# Minibinder changes against an AMP-dependent synthetase/ligase domain-containing protein

The target is an AMP-dependent synthetase/ligase domain-containing protein from Mesangiospermae.

Target sequence: MKSFAAKVEDGVRGENGKPSVGPVYRNLLSEKGFPPIDSDITTAWDIFSKSVKKFPDNKMLGWRRIVDEKVGPYMWKTYKEAYEEVLQIGSALRAIGAEPGCRVGIYGVNCPQWIITMEACAAHTLICVPLYDTLGSGAVDYIVDQAEIDFVFVQETKIKGLLEPDRKCARRLKAIVSFTNVSEEHNLKGSEVGVKTYSWLDFLQMVQVDEMYRKLASKKI

Starting binder: SSNILIFFFYNPEFIPEEDLDEFVEQLEKRGIKNPLILFIPLDPEDGSFSSLKDFEDGSLFVVFNPDGSIVVFDDFEEFLDYLEENS

Modelled complex:
Amino acid sequence: MKSFAAKVEDGVRGENGKPSVGPVYRNLLSEKGFPPIDSDITTAWDIFSKSVKKFPDNKMLGWRRIVDEKVGPYMWKTYKEAYEEVLQIGSALRAIGAEPGCRVGIYGVNCPQWIITMEACAAHTLICVPLYDTLGSGAVDYIVDQAEIDFVFVQETKIKGLLEPDRKCARRLKAIVSFTNVSEEHNLKGSEVGVKTYSWLDFLQMVQVDEMYRKLASKKI
Amino acid sequence: SSNILIFFFYNPEFIPEEDLDEFVEQLEKRGIKNPLILFIPLDPEDGSFSSLKDFEDGSLFVVFNPDGSIVVFDDFEEFLDYLEENS
């Protein structure tokens, strides 16, 4: 890696739990309004969309794939690939009833799906509400109710807890979308409490399924 | 467990795409496990990054910690040292 010389000012931590930005990053944010990730995703959309336009074939996301605690290959996603996925997720959200101003929770660890969902919300003027994976069940129930969250993207391991019959969030949510998979048990529990459950792949492919169905339904014999 | 999120702002005129593989290799050599990395190429003609234009071959490393704190580095070795101590 090349050695870089730069002028750096000390960072200032934000007030009581709010993210803080170091001197150079703050200067960038102040000049163009790139906000802390939890307060304004419009600027994140501007950076993303400009990068898609200017650098579509450049690497955007990098992560190590881990399956069943087994370390797999290092994965890359370009700006063009991410953008296509953002459009698919956003279209699926609109297809299940999300309208501009609707609140969408994102509950779990940082992962590629987390970033894709955030950008999809930005693209459709949906309000992204992060729910950190360390939140207790009472805090999640409170936030879902108070922020009027209708849809939640969720880490697979947290789905069961959201769908318990006596949880307040189960009574509010219209649907959940797993970052990965959903089991038959998840589908059954969702049906029992009136919450639709989708895997990430189901959600990505929803527009194509709807198009095929509409074509078939319009065909008269 | 939560993954550390890293934003890596870089000037593609000075750091070609193949050097991004080396960035990942250096993280792995330090034993830094499984961060999610967002690579952000700087457009020198875009005013959005004017403060970074003073770093002709410089980069910016932003670490988003699971507790919500954000730490910024412009020195790769300091960034790696931080991750080793706090990962």
């Amino acid at each position: 890696m090349k050695s870089f010389a730069a002028k750096v000012e000390d960072g200032v931590r934000g007030e009581n739990g709010k993210p803080s930005v170091g001197p150079v990053y703050r200067n960038l944010l102040s000049e163009k309004g790139f906000p802390p990730i939890d307060s304004d995703i419009t600027t994140a959309w501007d950076i993303f969309s400009k990068s898609v336009k200017k650098f579509p074939d450049n690497k955007m996301l990098g992560w190590r794939r881990i399956v069943d605690e087994k370390v797999g290959p290092y994965m890359w996603k370009t700006y063009k690939e991410a953008y296509e996925e953002v459009l698919q997720i956003g279209s699926a959200l609109r297809a299940i009833g999300a309208e501009p101003g609707c609140r969408v929770g994102i509950y779990g660890v940082n992962c590629p799906q987390w970033i894709i969902t955030m950008e999809a919300c930005a693209a459709h003027t949906l309000i992204c509400v992060p729910l950190y994976d360390t939140l207790g069940s009472g805090a999640v129930d409170y936030i879902v109710d108070q922020a009027e969250i209708d849809f939640v993207f969720v880490q697979e391991t947290k789905i069961k807890g959201l769908l318990e019959p006596d949880r307040k969030c189960a009574r509010r949510l219209k649907a959940i979308v797993s970052f990965t998979n959903v089991s038959e048990e998840h589908n059954l529990k969702g049906s029992e409490v009136g919450v639709k459950t989708y895997s990430w792949l189901d959600f990505l492919q929803m527009v194509q399924v709807d198009e095929m169905y509409r074509k078939l339904a319009s065909k008269k014999i | 467990s939560s993954n550390i999120l890293i934003f890596f702002f870089y000037n593609p005129e000075f750091i070609p795409e193949e050097d991004l593989d080396e960035f990942v290799e250096q993280l792995e050599k330090r034993g830094i496990k499984n961060p999610l990395i967002l690579f952000i190429p700087l457009d020198p003609e875009d005013g959005s990054f004017s403060s970074l234009k003073d770093f002709e071959d410089g980069s910016l490393f932003v670490v988003f910690n699971p507790d919500g704190s954000i730490v910024v580095f412009d020195d790769f070795e300091e960034f790696l040292d931080y991750l080793e101590e706090n990962s």

Every structure here is predicted, and every shift in binding is a model's judgment of that structure rather than a measurement.

## The second strand and its surroundings

Round 1 makes L36F and L42F. The binder's Leu36 rests against the target's Asn110, Cys111 and Pro112, while its Leu42 only grazes target Phe55. Computed binding is about level, so the starting design remains the running best. Phe36 keeps the old partners and also reaches target Leu61, Trp63 and Ile115, but two salt bridges disappear elsewhere. The pocket seems to accept a larger hydrophobic group without clearly rewarding it.

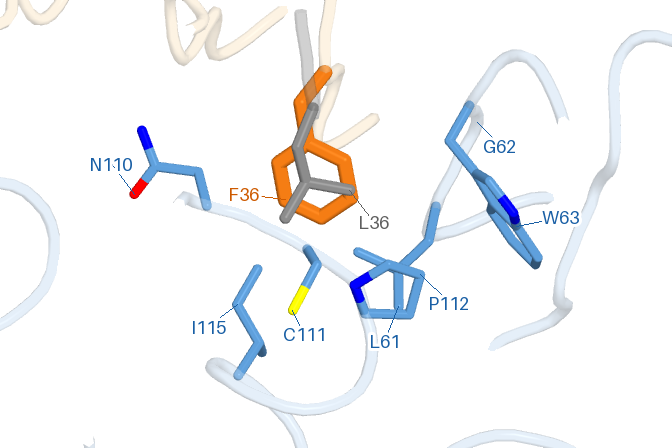
L36F beside target Leu61, Trp63, Pro112 and Ile115, with the old side chain gray, the new one orange and the target's residues blue. Dashes in these pictures mark polar contacts in a single prediction; the text follows the consensus of the predictions, so the two can differ.

Round 2 combines P41A, S48T and D57E. In the binder, Pro41 packs against the target's Phe55 and Tyr79, Ser48 brushes its Lys50, and Asp57 has no stable partner. The design is predicted to bind worse and is dropped. Ala41 makes backbone hydrogen bonds to target Ser51 and Tyr79 but no longer packs against the tyrosine. Proline's compact ring may suit this aromatic patch better, though its effect is not isolated.

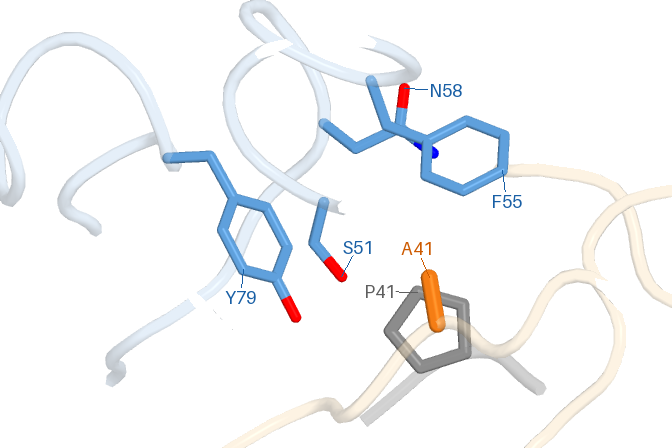
P41A among target Ser51, Phe55, Asn58 and Tyr79.

Round 3 tries L5F, E17Y and L36H. The binder's Leu5 touches target Ile115, Glu17 hydrogen-bonds to target Asn58 and Lys59 and forms a salt bridge with the lysine, and Leu36 lies by target Pro112. The modelled interaction gets much weaker. Tyr17 retains only packing against Asn58, and His36 touches just target Trp63 and Pro112. Phe5 spreads onto target Asn110 and Cys111, while binder Asn3 loses its hydrogen bonds to Asn110. Crowding there, lost polar bonds and a polar ring in a hydrophobic pocket could all contribute.

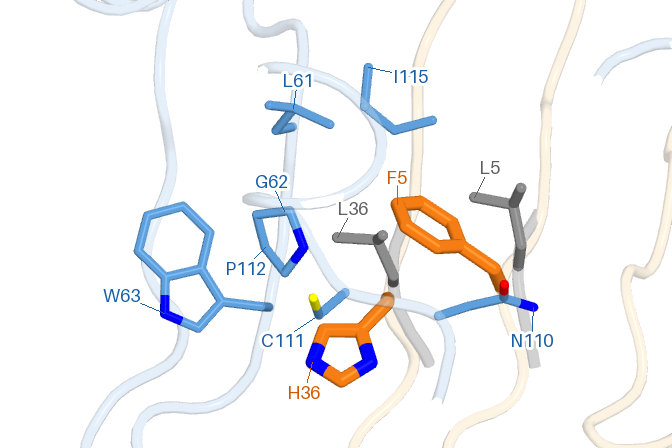
L36H and L5F near target Trp63, Asn110, Cys111, Pro112 and Ile115.

In round 4 the changes are L38M and D75S. Binder Leu38 sits against the target's Met60 and Leu61, and binder Asp75 skims its Phe4. The ranking hardly moves, and neither change is kept. Met38 has the same partners as leucine, and Ser75 makes no lasting contact, suggesting that either flexible hydrophobic side chain can serve at 38.

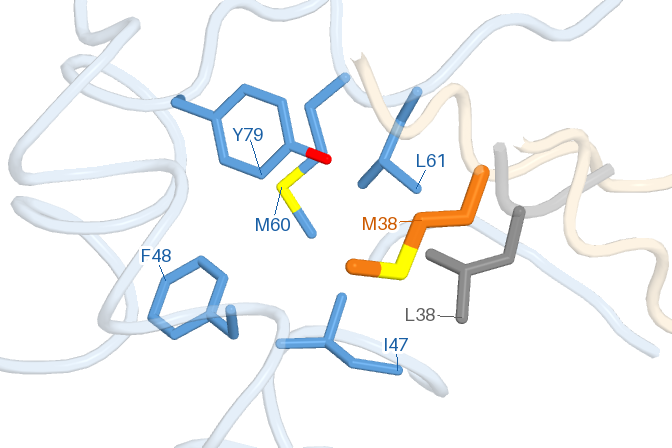
L38M with target Met60 and Leu61 among the residues drawn.

## Along the first helix

Round 5 brings D21W, D57F and V72H. The binder's Asp21 forms a salt bridge with target Lys59, while its Asp57 and Val72 have no steady contacts. Computed binding stays much the same, and the running best stands. Trp21 lies against the target's Tyr74 and Trp76, and the other two positions remain unengaged. Aromatic packing may roughly compensate for the lost charge pair.

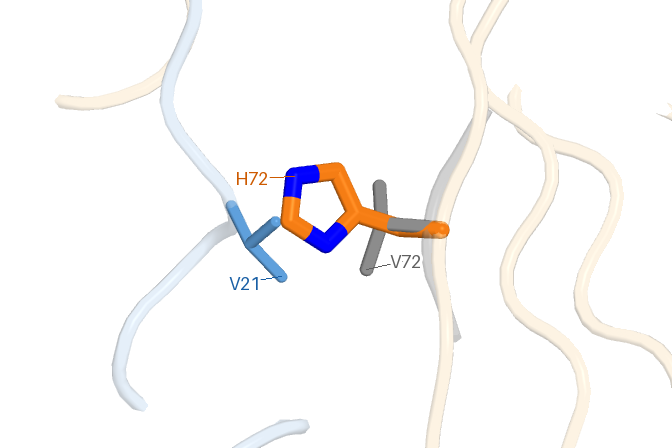
V72H and target Val21, with the old binder laid onto the new pose.

Round 6 pairs V24D with Q26E. Binder Val24 packs against target Tyr74 and Trp76, and binder Gln26 has no regular partner. The design is predicted to bind about as well as before and is not adopted. Asp24 stays against both rings, hydrogen-bonds to Trp76 and pairs with target Lys59, which loses its salt bridge to binder Glu17. This looks like an exchange of partners with little net benefit.

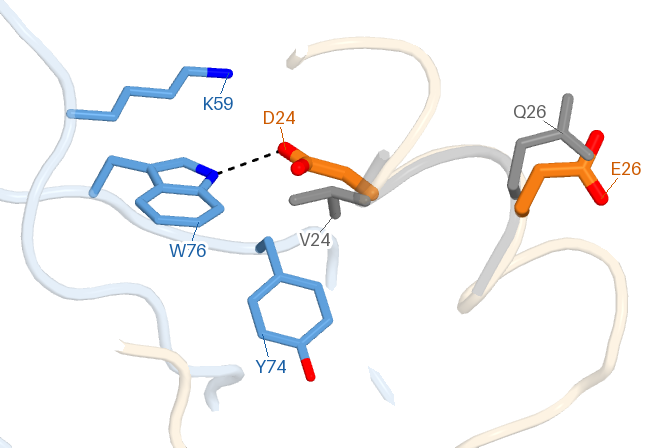
V24D and Q26E with target Lys59, Tyr74 and Trp76, the old binder laid onto the new pose.

Round 7 introduces L5Y, L20R and F49D. The binder's Leu5, Leu20 and Phe49 lean on the target's Ile115, Lys59 and Ile47, respectively. Computed binding goes down sharply. Tyr5 adds contact with target Asn110, but Arg20 merely brushes target Asn58, Asp49 loses touch, and binder Glu17 loses its hydrogen bonds. Arginine may be repelled by Lys59, and aspartate is a poor partner for isoleucine. Both designs with a ring at 5 fall far, though both carry other suspects.

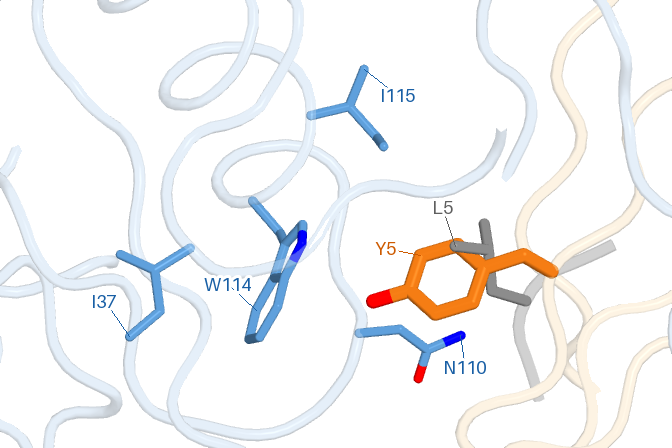
L5Y near target Ile37, Asn110, Trp114 and Ile115.

## The loops and the flanking strands

Round 8 consists of P12R, G68A and D75F. Binder Pro12 rests on target Phe55, Gly68 has no steady contact, and Asp75 lightly touches target Phe4. This design ranks lower. Arg12 and Phe75 find no stable partners, Ala68 just reaches target Arg26 and Tyr132, and binder Glu17 again loses its hydrogen bonds. Removing proline may cost both packing and loop rigidity.

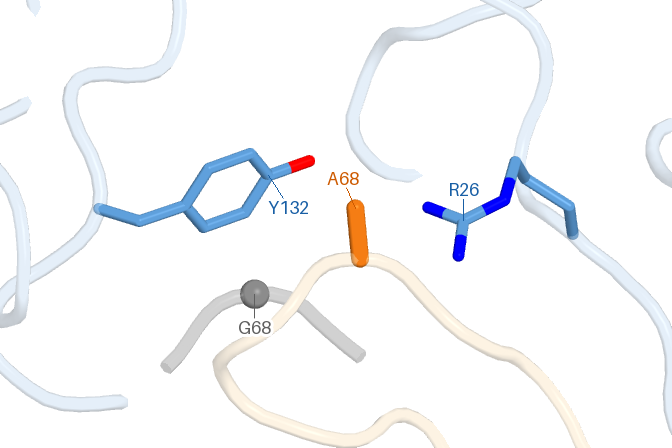
G68A near target Arg26 and Tyr132.

Round 9 makes F9L and P41K. The binder's Phe9 packs against target Tyr25, and its Pro41 against target Phe55 and Tyr79. The design is predicted to bind far worse. Leu9 holds no steady contact. Lys41 still touches Phe55 but keeps only a backbone hydrogen bond to Tyr79, and binder Pro12 leaves Phe55. Weakened packing against several target rings is a plausible cause.

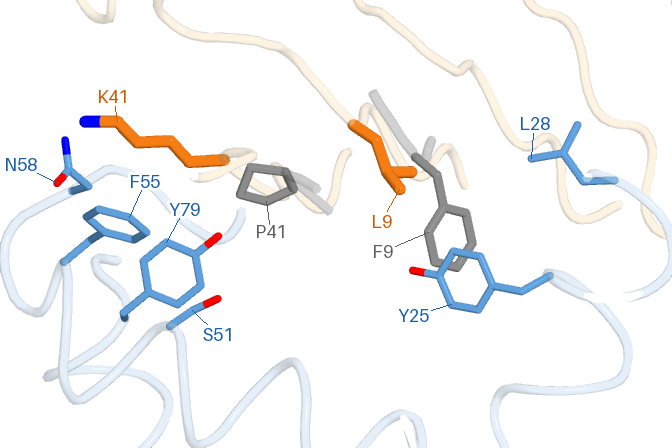
P41K and F9L with target Tyr25, Phe55 and Tyr79 among the residues drawn.

Round 10 tests N34K and D57I. Binder Asn34 touches target Ile66, while binder Asp57 has no consistent partner. The modelled interaction gets considerably weaker. Lys34 still meets Ile66 and Ile57 remains unengaged, so the contacts do not explain the drop. Repulsion between the new lysine and nearby target Arg64 is one possibility.

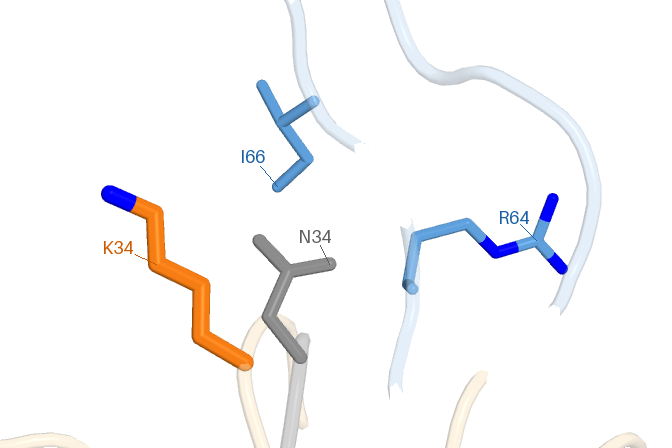
N34K beside target Arg64 and Ile66.

For round 11 the changes are F9N and E28Q. Binder Phe9 lies on target Tyr25, and binder Glu28 forms a salt bridge with target Arg64. Computed binding goes down. Asn9 loses the contact, as leucine did, and neutral Gln28 touches Arg64 without pairing charges. The ring at 9, the charge at 28, or both probably matter.

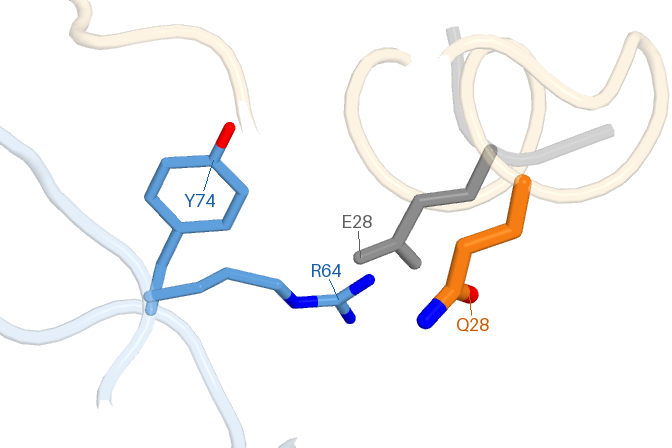
E28Q near target Arg64 and Tyr74.

Round 12 makes I70V and F76K, at binder positions with no steady target contact. The ranking is essentially unchanged, and the running best is retained. Val70 grazes target Val8, and Lys76 stays unengaged. The shifted pose adds hydrophobic contacts with target Val21, Val24 and Leu28 but loses binder Glu17's salt bridge, effects that may cancel.

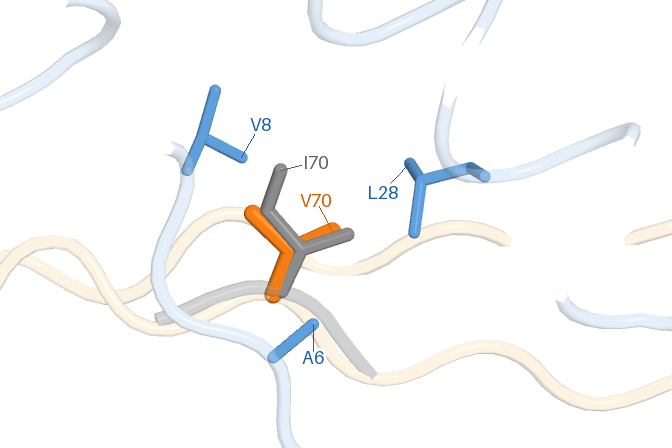
I70V with target Ala6, Val8 and Leu28, the old binder laid onto the new pose.

Round 13 combines I40V, L42F and S48D. All three binder residues make only glancing contact: Ile40 with target Ile47 and Tyr79, Leu42 with target Phe55, and Ser48 with target Lys50. The design is predicted to bind worse. Asp48 gains a salt bridge to Lys50, while Val40 and Phe42 lose touch with Ile47 and Phe55, respectively. These small differences leave the decline unexplained, but an added salt bridge evidently does not guarantee a predicted gain.

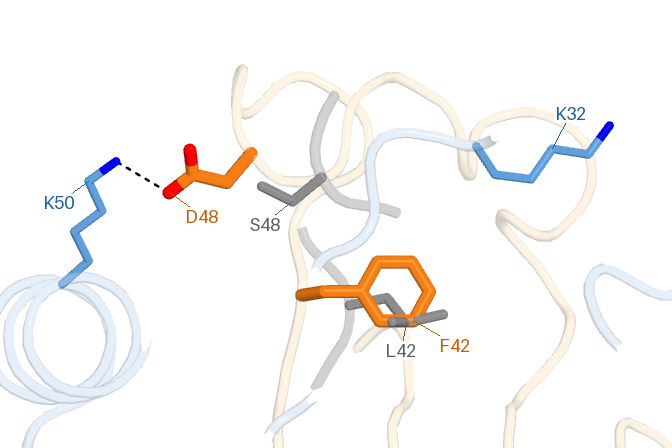
S48D and L42F with target Lys32 and Lys50.

## Around target Lys59 and Arg64

Round 14 tries E17Q, E28D and S50K. Binder Glu17 bonds to target Asn58 and Lys59, Glu28 pairs with target Arg64, and Ser50 has no steady contact. Computed binding goes up, and this design becomes the running best with all three changes. Gln17 gives up the salt bridge but keeps its packing on Asn58 and its hydrogen bond to the Lys59 backbone. Asp28 preserves the Arg64 salt bridge, and the new lysine finds no partner. The shorter acid may draw the binder closer, since binder Lys33 gains a backbone hydrogen bond to Arg64, but no single change can be credited.

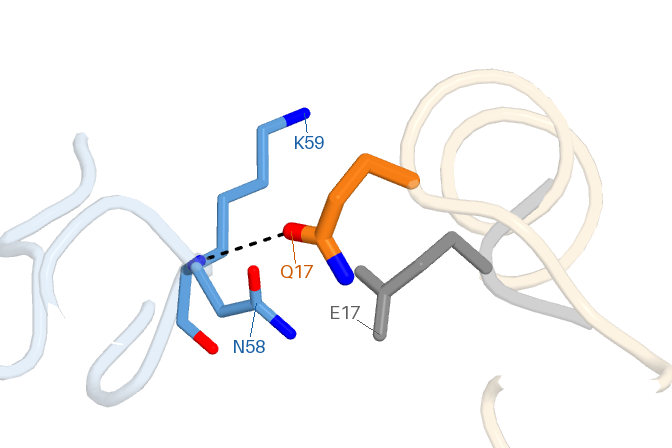
E17Q beside target Asn58 and Lys59.

Round 15 adds F39A and F55L to that design. Binder Phe39 packs against target Lys59 and Trp76, and its backbone bonds to target Met60 and Tyr79. The binder's own Phe55 just brushes target Lys32. The modelled interaction gets stronger, and both changes are carried forward. Ala39 keeps the backbone bonds, Leu55 has no steady contact, and binder Leu20 now packs against Lys59 and Trp76. Removing the ring at 39 may let the helix settle there, though the two changes are not tested apart.

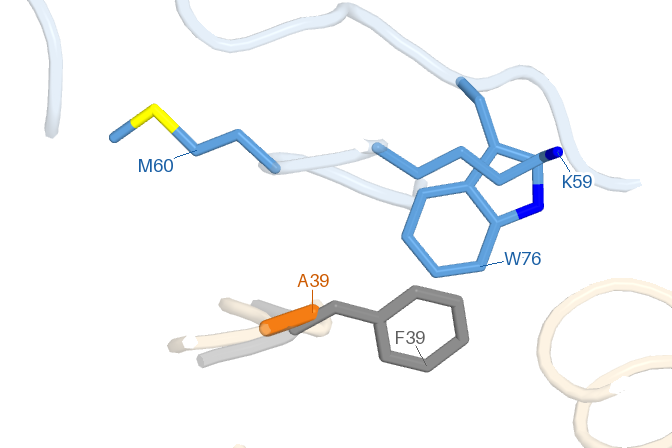
F39A with target Lys59, Met60 and Trp76.

## What the predictions favor

The best design overall comes from round 15, carries E17Q, E28D, F39A, S50K and F55L, and is predicted to bind better than the start.

Its sequence: SSNILIFFFYNPEFIPQEDLDEFVEQLDKRGIKNPLILAIPLDPEDGSFKSLKDLEDGSLFVVFNPDGSIVVFDDFEEFLDYLEENS

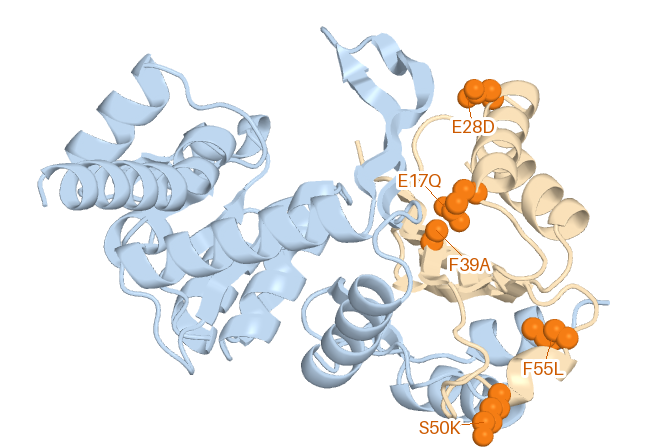
The whole final complex, with the target pale blue, the binder pale orange and side chains that differ from the start as orange spheres.

The predictions favor a binder strand that pairs, through the backbone of residues 37 and 39, with target Gly62 and Met60. Alanine suffices at 39. Positions 36 and 38 suit hydrophobic side chains facing the target's Pro112 pocket and its Met60 and Leu61. Binder Pro12 and Pro41 cover target Phe55, and Phe9 ends up against target Phe34 and Ile37.

Along the binder's helix, the favored pattern is a hydrogen-bonding side chain at 17, which need not be charged, leucine at 20 against target Lys59 and Trp76, and an acid at 28 for target Arg64. Binder Asp21 and Asp46 pair with target Lys59 and Lys50, although the Asp21 pairing appears replaceable.

The lower-ranked designs argue against rings at binder position 5, histidine at 36, positive charge at 20 or 34, aspartate at 49, and replacing Phe9 or either of those prolines. Each warning comes from changes made in combination, so it is a lead for design rather than an isolated effect.